The starting design was a 73-residue helical minibinder for oligoribonuclease from Pseudomonas, and modelling could not place it on that target with any confidence. Every structure and outcome described here came from computation, and no affinity was measured.

Target sequence: MKEKEERLAWLDLETTGFTELNRRGVYQHKLLEIAVLITNKDLEYVDELNLVIGHDREEAQYWADEYVLNMHTKNGLWDDCAASSVTHEQAQDTILEFFAKHHIEARQTALWGNSVYLDRVFIEAKLPLLSDHLHYQNGDISSVKRFIQLISPEFEPVKARCHRAMDDIKESVAEARVYMDLIKPGLEKILQARRAKERVIRERESGSDYTP

Starting binder: HPLTKEEIKAEIMELKARLLGKFQEYRRRRGKPPDDLSEDALRDHYQYYRRYGPYDPDYQRLKELHRQLKAMQ

The predicted pose of the binder on its target:
């Protein structure tokens, strides 16, 4: 039995909005849904957890940006929030137990996803024990996309955004798989060249280059 | 006199309906679906309010009412 396999934690949040990027805007907004998707290093599915935070419908809606209010009306999230009794504390405890189930110890995993800066700010404000458990580094695949767009500005991965956390984070993993497939062949060529160069250096240092 | 919490909440919802209608009309005049959930709609929403929000009395009133509602907590 192997000891421990590397695990990635992919997170996505749905909130009442994202107008204003400062922490003051985050404190006014409510966290509505959080998805956690566990993959291995090859981006293969391991497990998932989706939590909808309980809110009084009207109380949450008063804080929502008008576009977001309409969006979550169409995707059913307001109904799911109204039916949920999950608190922020309960959601946080459930996620930490889920990490323990998968042997994700404190500060072992980065926050993986798209544009994770916003998610990190929400998590720091609303779920501080979860924030402390995550490694400070981000696995932000939006940065990978942006880099590819320097090469091909028209590049845009196809995504069906429904603005529900688990569906969106699964699309983020599918996006990351496209990038992994693009990068792997070039990386293998580089590694092969490095091994060949290291062999030459080792041969020179052993004094086996030449005998008269 | 100062507004009650219930009066603030009622006005907020009325303002949001008007602001959504303005955004949907903006989309319609540009030949776009007024109520879709596309990445294009999200980008348009961000640009629309960034450009026009500072000059929209409904948007400014909404922000003031949010400030008042926050102060009541």
């Amino acid at each position: 039995m192997k000891e421990k396999e590397e695990r990635l934690a992919w997170l996505d949040l749905e909130t009442t909005g994202f107008t204003e990027l400062n922490r003051r805007g985050v404190y006014q907004h409510k966290l509505l849904e959080i998805a956690v998707l566990i993959t291995n290093k090859d981006l293969e599915y391991v497990d998932e957890l989706n939590l909808v935070i309980g809110h009084d419908r009207e109380e949450a809606q008063y804080w929502a940006d008008e576009y977001v209010l309409n969006m979550h009306t169409k995707n059913g999230l307001w109904d799911d929030c109204a039916a949920s009794s999950v608190t922020h504390e309960q959601a946080q405890d459930t996620i930490l137990e889920f990490f323990a189930k998968h042997h994700i110890e404190a500060r072992q995993t980065a926050l993986w996803g798209n544009s994770v800066y916003l998610d990190r700010v929400f998590i720091e404000a609303k779920l501080p024990l979860l924030s402390d458990h995550l490694h400070y580094q981000n696995g932000d695949i939006s940065s990978v996309k942006r880099f590819i767009q320097l090469i091909s500005p028209e590049f845009e991965p196809v995504k069906a955004r429904c603005h529900r956390a688990m569906d969106d984070i699964k699309e983020s993993v599918a996006e990351a798989r496209v990038y992994m497939d693009l990068i792997k062949p070039g990386l293998e060529k580089i590694l092969q060249a490095r091994r060949a160069k290291e062999r030459v250096i080792r041969e020179r240092e052993s004094g086996s280059d030449y005998t008269p | 006199h100062p507004l009650t919490k219930e009066e603030i909440k009622a006005e907020i919802m009325e303002l949001k309906a008007r602001l959504l209608g303005k955004f949907q009309e903006y989309r319609r005049r540009r030949g776009k679906p007024p109520d879709d959930l596309s990445e294009d709609a999200l980008r348009d929403h961000y640009q629309y309010y960034r450009r026009y929000g500072p000059y929209d009395p409904d948007y400014q009133r909404l922000k003031e009412l949010h400030r008042q509602l926050k102060a009541m907590q």

Each mutant was made from the baseline, the best design up to that point, and compared with it. All substitutions were in the binder.

## Mutant 1: Lys9Arg

Under Lys9Arg, the interface was predicted to become weaker. This first-helix substitution kept the positive charge, but neither design had a reliable pose, so no contact could explain the drop. The starting design remained the baseline.

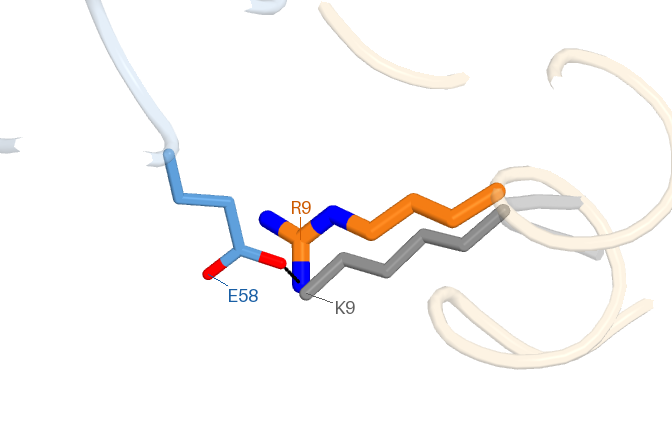
Lys9Arg near target Glu58, with the old binder laid onto the new pose, the old side chain gray, the new one orange and target residues blue. In every panel, a dashed line is a polar contact in that particular model; the text follows the consensus of the predictions, so the two can differ.

## Mutant 2: Lys9Ile

With Lys9Ile, predicted affinity decreased. A branched hydrocarbon replaced the charged side chain, and the binder still had no definite placement from which to read a cause. The substitution was dropped.

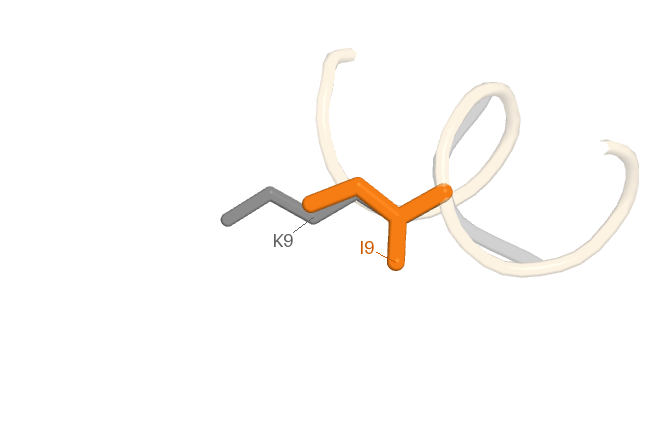
Lys9Ile, with the old binder laid onto the new pose and no target residue close enough to draw.

## Mutant 3: Met13Gln, Leu19Met, Leu37Gln

In the Met13Gln, Leu19Met and Leu37Gln mutant, the modelled interaction was weakened. Two greasy side chains, in the first helix and the following loop, became polar, while position 19 stayed hydrophobic. The pose remained uncertain, no single substitution could be blamed, and none was kept.

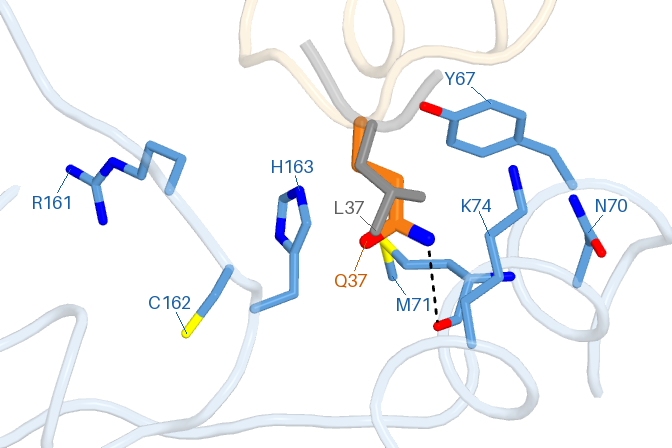
Leu37Gln with target Tyr67, Asn70, Met71, Lys74 and Arg161 to His163.

## Mutant 4: Lys9Gln

Against the target, the Lys9Gln form was predicted to perform worse than the baseline. A neutral amide left the binder as unsettled as arginine and isoleucine had, with no dependable contacts to interpret. Lys9 stayed.

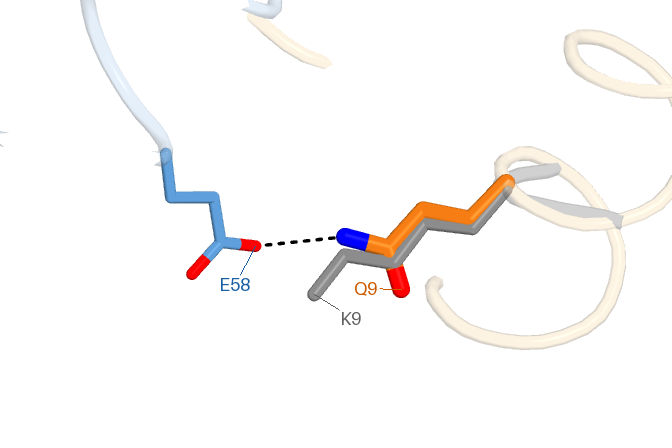
Lys9Gln near target Glu58, with the old binder laid onto the new pose.

## Mutant 5: Tyr59Arg

For Tyr59Arg, the prediction was greatly enhanced binding. A confident pose appeared, with Arg59 in the third helix forming a salt bridge to target Glu66. Arginine's long, positively charged side chain complements a carboxylate, and this pairing probably anchored the binder. The mutant became the baseline.

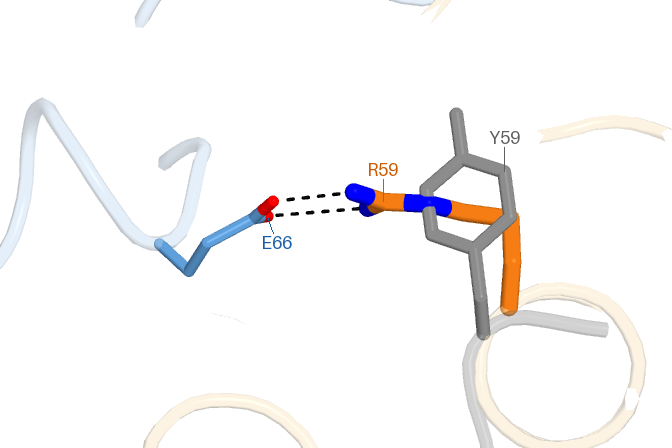
Tyr59Arg with target Glu66.

## Mutant 6: Arg59Leu

Under Arg59Leu, the computed interface became much weaker. Leucine could not form the salt bridge to target Glu66, and the pose became uncertain again. As with tyrosine, an uncharged side chain seemed unable to hold this site, so Arg59 was retained.

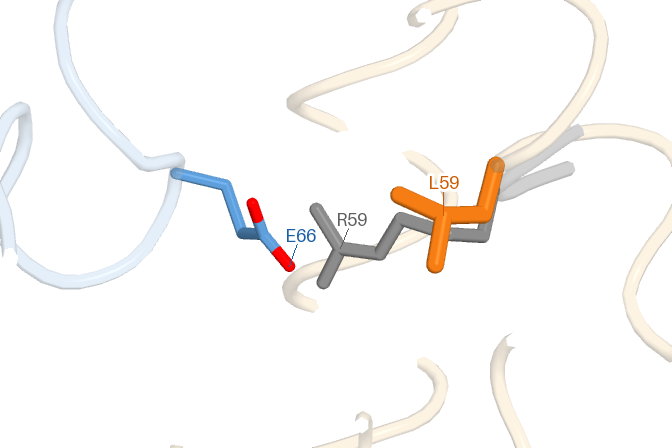
Arg59Leu with target Glu66.

## Mutant 7: Leu37Trp

With Leu37Trp, predicted affinity fell sharply. In the binder's loop, Leu37 had rested against target Met71 while its backbone hydrogen-bonded to target His163. The mutant had no reliable pose, perhaps because the bulky indole could not fit without displacing that backbone. Leucine stayed.

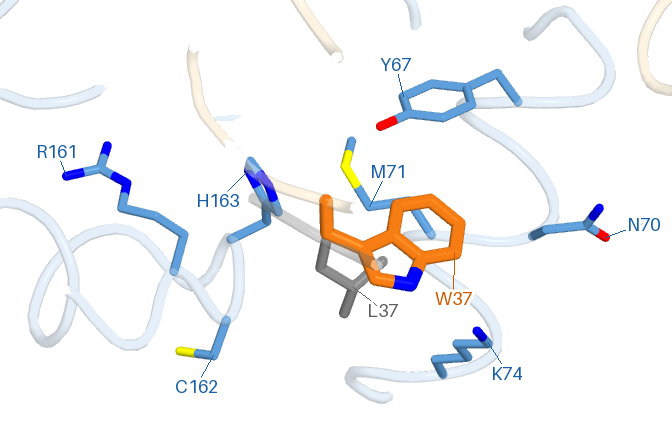
Leu37Trp with target Tyr67, Asn70, Met71, Lys74 and Arg161 to His163.

## Mutant 8: Lys16Glu, Arg59Lys, Lys63His

In the Lys16Glu, Arg59Lys and Lys63His mutant, the modelled interaction was severely weakened. Binder Lys16 had hydrogen-bonded to the backbone of target Gln61, Tyr62 and Ala64 and lain against Glu66. Binder Arg59 and Lys63 had formed salt bridges to target Glu66 and Glu20, respectively.

No confident pose survived. Removing positive charge and adding a carboxylate probably suited this acidic surface poorly, though the three effects could not be separated. All were discarded.

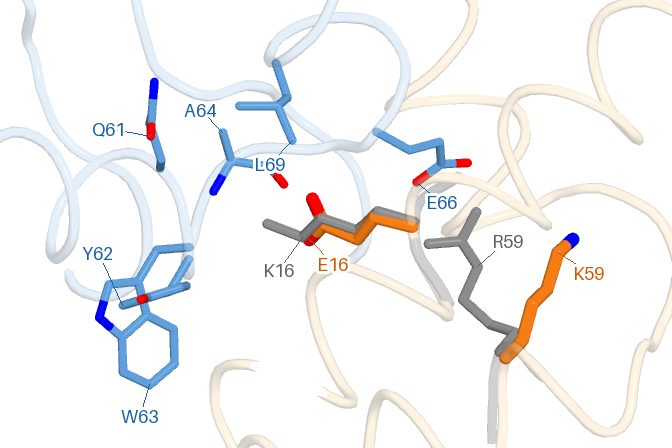
Lys16Glu and Arg59Lys laid onto the earlier pose, with target Gln61 to Ala64, Glu66 and Leu69.

## Mutant 9: Lys16Tyr, Leu20Val, His45Tyr

The Lys16Tyr, Leu20Val and His45Tyr form was predicted to perform far worse than the baseline, and its placement became uncertain. Besides Lys16's hydrogen bonds, the substitutions disturbed Leu20, which had packed against target Glu66 and Asn70, and second-helix His45, which had hydrogen-bonded to Glu66 and touched Tyr67. Reshaping three neighbors of target Glu66 at once may have spoiled the fit. None was carried forward.

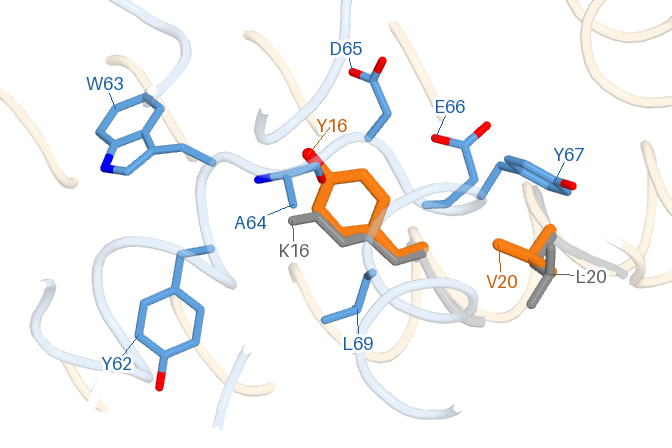
Lys16Tyr and Leu20Val laid onto the earlier pose, with target Tyr62 to Tyr67 and Leu69.

## Mutant 10: Leu69Val

For Leu69Val, the prediction was greatly reduced binding. Binder Leu69 had only grazed target Tyr62, too little to explain why the confident pose vanished. Valine is less favorable in helices and might have unsettled the third one. The baseline stood.

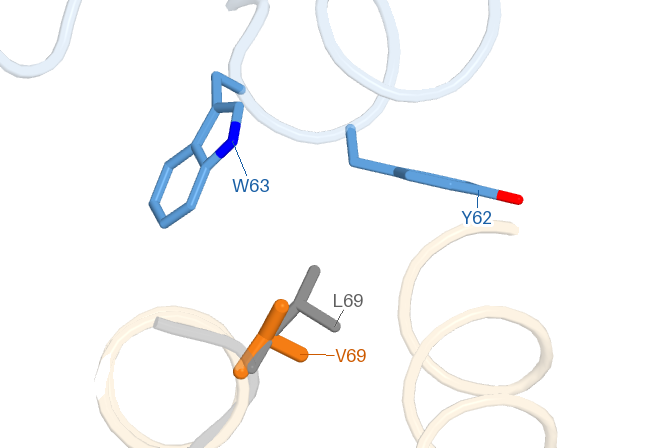
Leu69Val laid onto the earlier pose, with target Tyr62 and Trp63.

## Mutant 11: Lys9Arg, Pro33Asp, Arg51Lys

Under Lys9Arg, Pro33Asp and Arg51Lys, the interface was predicted to become stronger. Arg9 kept lysine's contact with target Tyr62 and added a salt bridge to target Glu59. Positions 33 and 51 made no lasting target contact before or after, and binder Asp35 lost a backbone hydrogen bond to target Lys74.

The new bridge was a plausible contributor, but was not tested in isolation here. Lys9Arg alone had fared worse in the starting design, so any benefit may have required an established pose. All three entered the baseline.

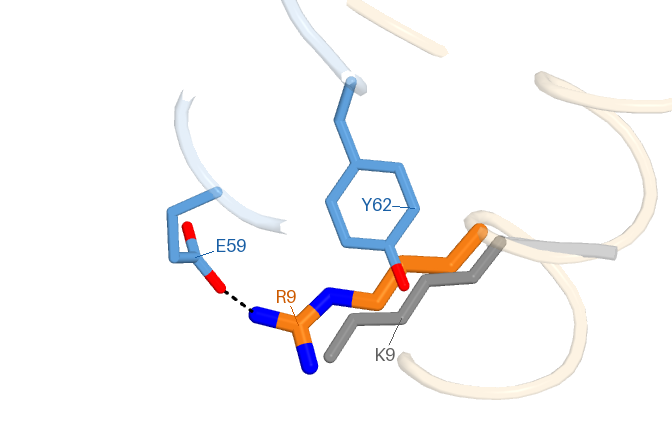
Lys9Arg with target Glu59 and Tyr62.

## Mutant 12: Ile12Tyr

With Ile12Tyr, predicted affinity dropped steeply. First-helix Ile12 had just brushed target Tyr62, whereas tyrosine packed against it. Binder Arg9 and Met13 lost their contact with that ring, and binder His66 exchanged a hydrogen bond to its backbone for packing.

Binder Arg9 gained a salt bridge to target Glu58, and binder Tyr49 a contact with target Glu20, but these evidently did not compensate. The larger side chain probably crowded its neighbors away from Tyr62. Ile12 was kept.

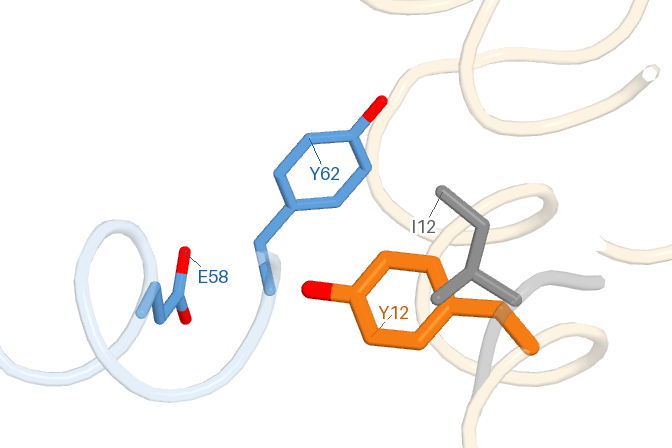
Ile12Tyr with target Glu58 and Tyr62.

## Mutant 13: Lys16Gln, Glu39Gly, His45Phe

In the Lys16Gln, Glu39Gly and His45Phe mutant, the modelled interaction was strengthened. Gln16 kept hydrogen bonds to the backbone of target Gln61 and Ala64 and contact with target Leu69, while giving up Tyr62 and Glu66. Phe45 traded histidine's hydrogen bond to target Glu66 for broader packing across Asp65, Glu66 and Tyr67. Position 39 remained at the fringe, near target Arg161.

Binder Met13 lost touch with target Leu69, but binder Tyr46 gained contact with target Thr19 and hydrogen bonds to Asp65 and the Phe18 backbone. The second helix seemed better seated, although the credit belonged to the set, which became the baseline.

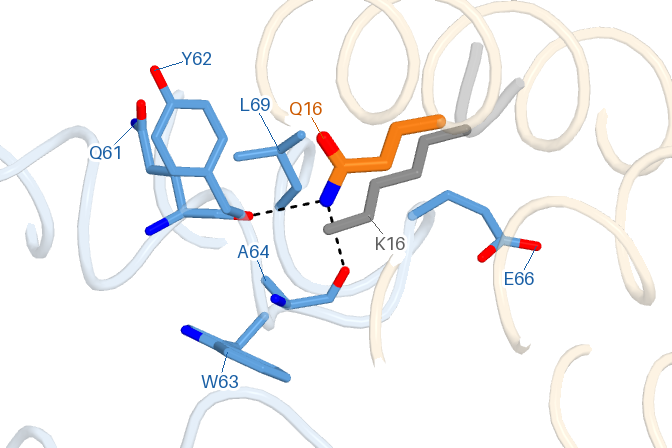
Lys16Gln with target Gln61 to Ala64, Glu66 and Leu69.

## Mutant 14: Leu42Ala, Tyr46Trp, Leu69Lys

The Leu42Ala, Tyr46Trp and Leu69Lys form was predicted to perform much worse, with no dependable pose. Binder Leu42 had packed against target Tyr67 and His163, and binder Leu69 against target Trp63. Alanine removed bulk, lysine put a charge into a hydrophobic contact, and tryptophan lacked the hydroxyl that presumably made Tyr46's hydrogen bonds. Any of these could have mattered, and all were dropped.

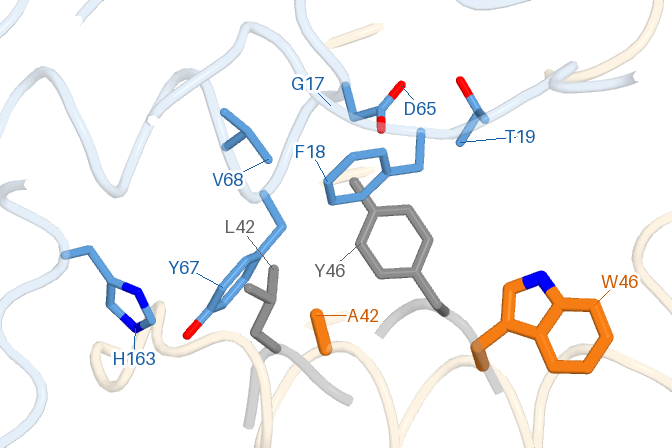
Tyr46Trp and Leu42Ala laid onto the earlier pose, with target Gly17 to Thr19, Asp65, Tyr67, Val68 and His163.

## Mutant 15: Phe45Met

For Phe45Met, the prediction was reduced binding. Methionine still reached target Asp65 and Tyr67 but missed Glu66, and binder Tyr46 no longer packed against Asp65. Phenylalanine's flat ring apparently covered this patch better than a flexible chain, and it was retained.

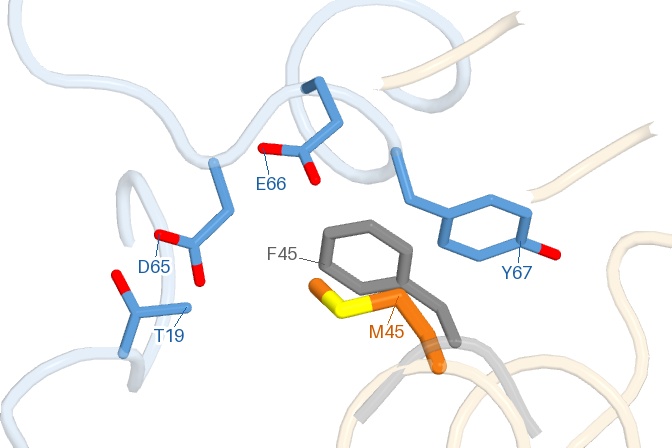
Phe45Met with target Thr19, Asp65, Glu66 and Tyr67.

## Mutant 16: Met13Leu

Under Met13Leu, the computed interface became neither clearly stronger nor weaker. Both side chains lay against target Tyr62, suggesting that either medium-sized hydrophobic residue served. The baseline kept methionine.

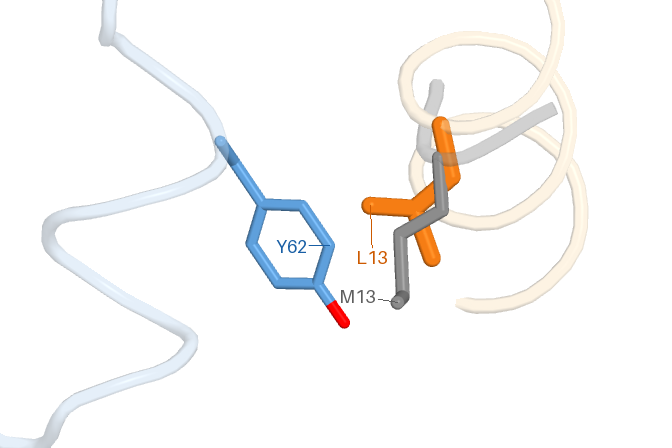
Met13Leu with target Tyr62.

## Mutant 17: Ser38Ala

With Ser38Ala, predicted affinity roughly matched the baseline. This loop serine had only skimmed target Tyr67, Arg161 and His163, and alanine made no steady contact. The hydroxyl seemed to contribute little, and the baseline was unchanged.

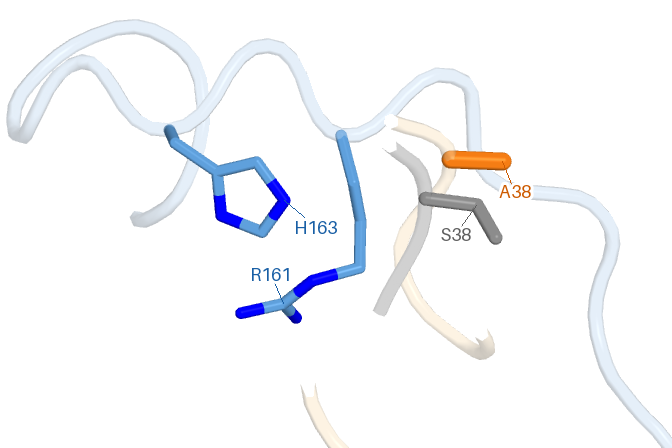
Ser38Ala with target Arg161 and His163.

## The final design

The best design was mutant 13, carrying Lys9Arg, Lys16Gln, Pro33Asp, Glu39Gly, His45Phe, Arg51Lys and Tyr59Arg. It had a confident pose and was predicted to bind far better than the start.

Final binder: HPLTKEEIRAEIMELQARLLGKFQEYRRRRGKDPDDLSGDALRDFYQYYRKYGPYDPDRQRLKELHRQLKAMQ

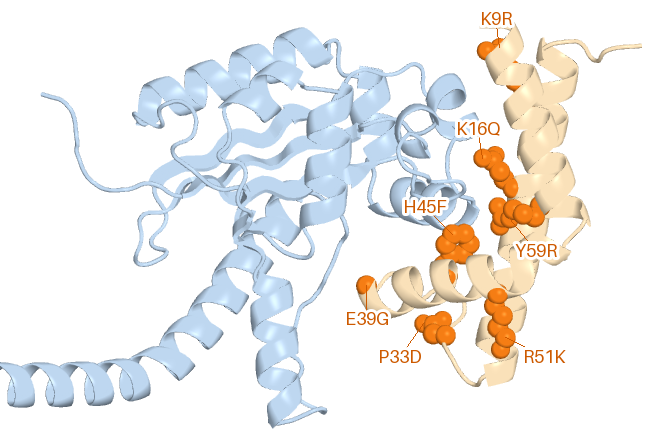
The final complex, with the target pale blue, the binder pale orange and side chains differing from the start as orange spheres.

## What the predictions favored

The predictions favored positive side chains facing the target's glutamates: above all Arg59 opposite Glu66, accompanied by Lys63 opposite Glu20 and Arg9 opposite Glu59. Hydrogen bonds came from binder Gln16 and His66 to the target backbone between Gln61 and Ala64, and from binder Tyr46 and Tyr49 to the target's Phe18 to Glu20 loop.

Around these, the models favored closely fitted hydrophobic side chains. Binder Ile12 and either methionine or leucine at position 13 met target Tyr62, binder Leu69 met Trp63, and Leu37 met Met71. Binder Leu20, Phe23, Leu42 and Phe45 surrounded target Tyr67, with phenylalanine preferred over methionine at position 45.

The changes to avoid, by these predictions, were tyrosine or leucine at binder position 59, large rings at 12 or 37, valine at 69 and, less certainly, a loss of positive charge facing the acidic surface.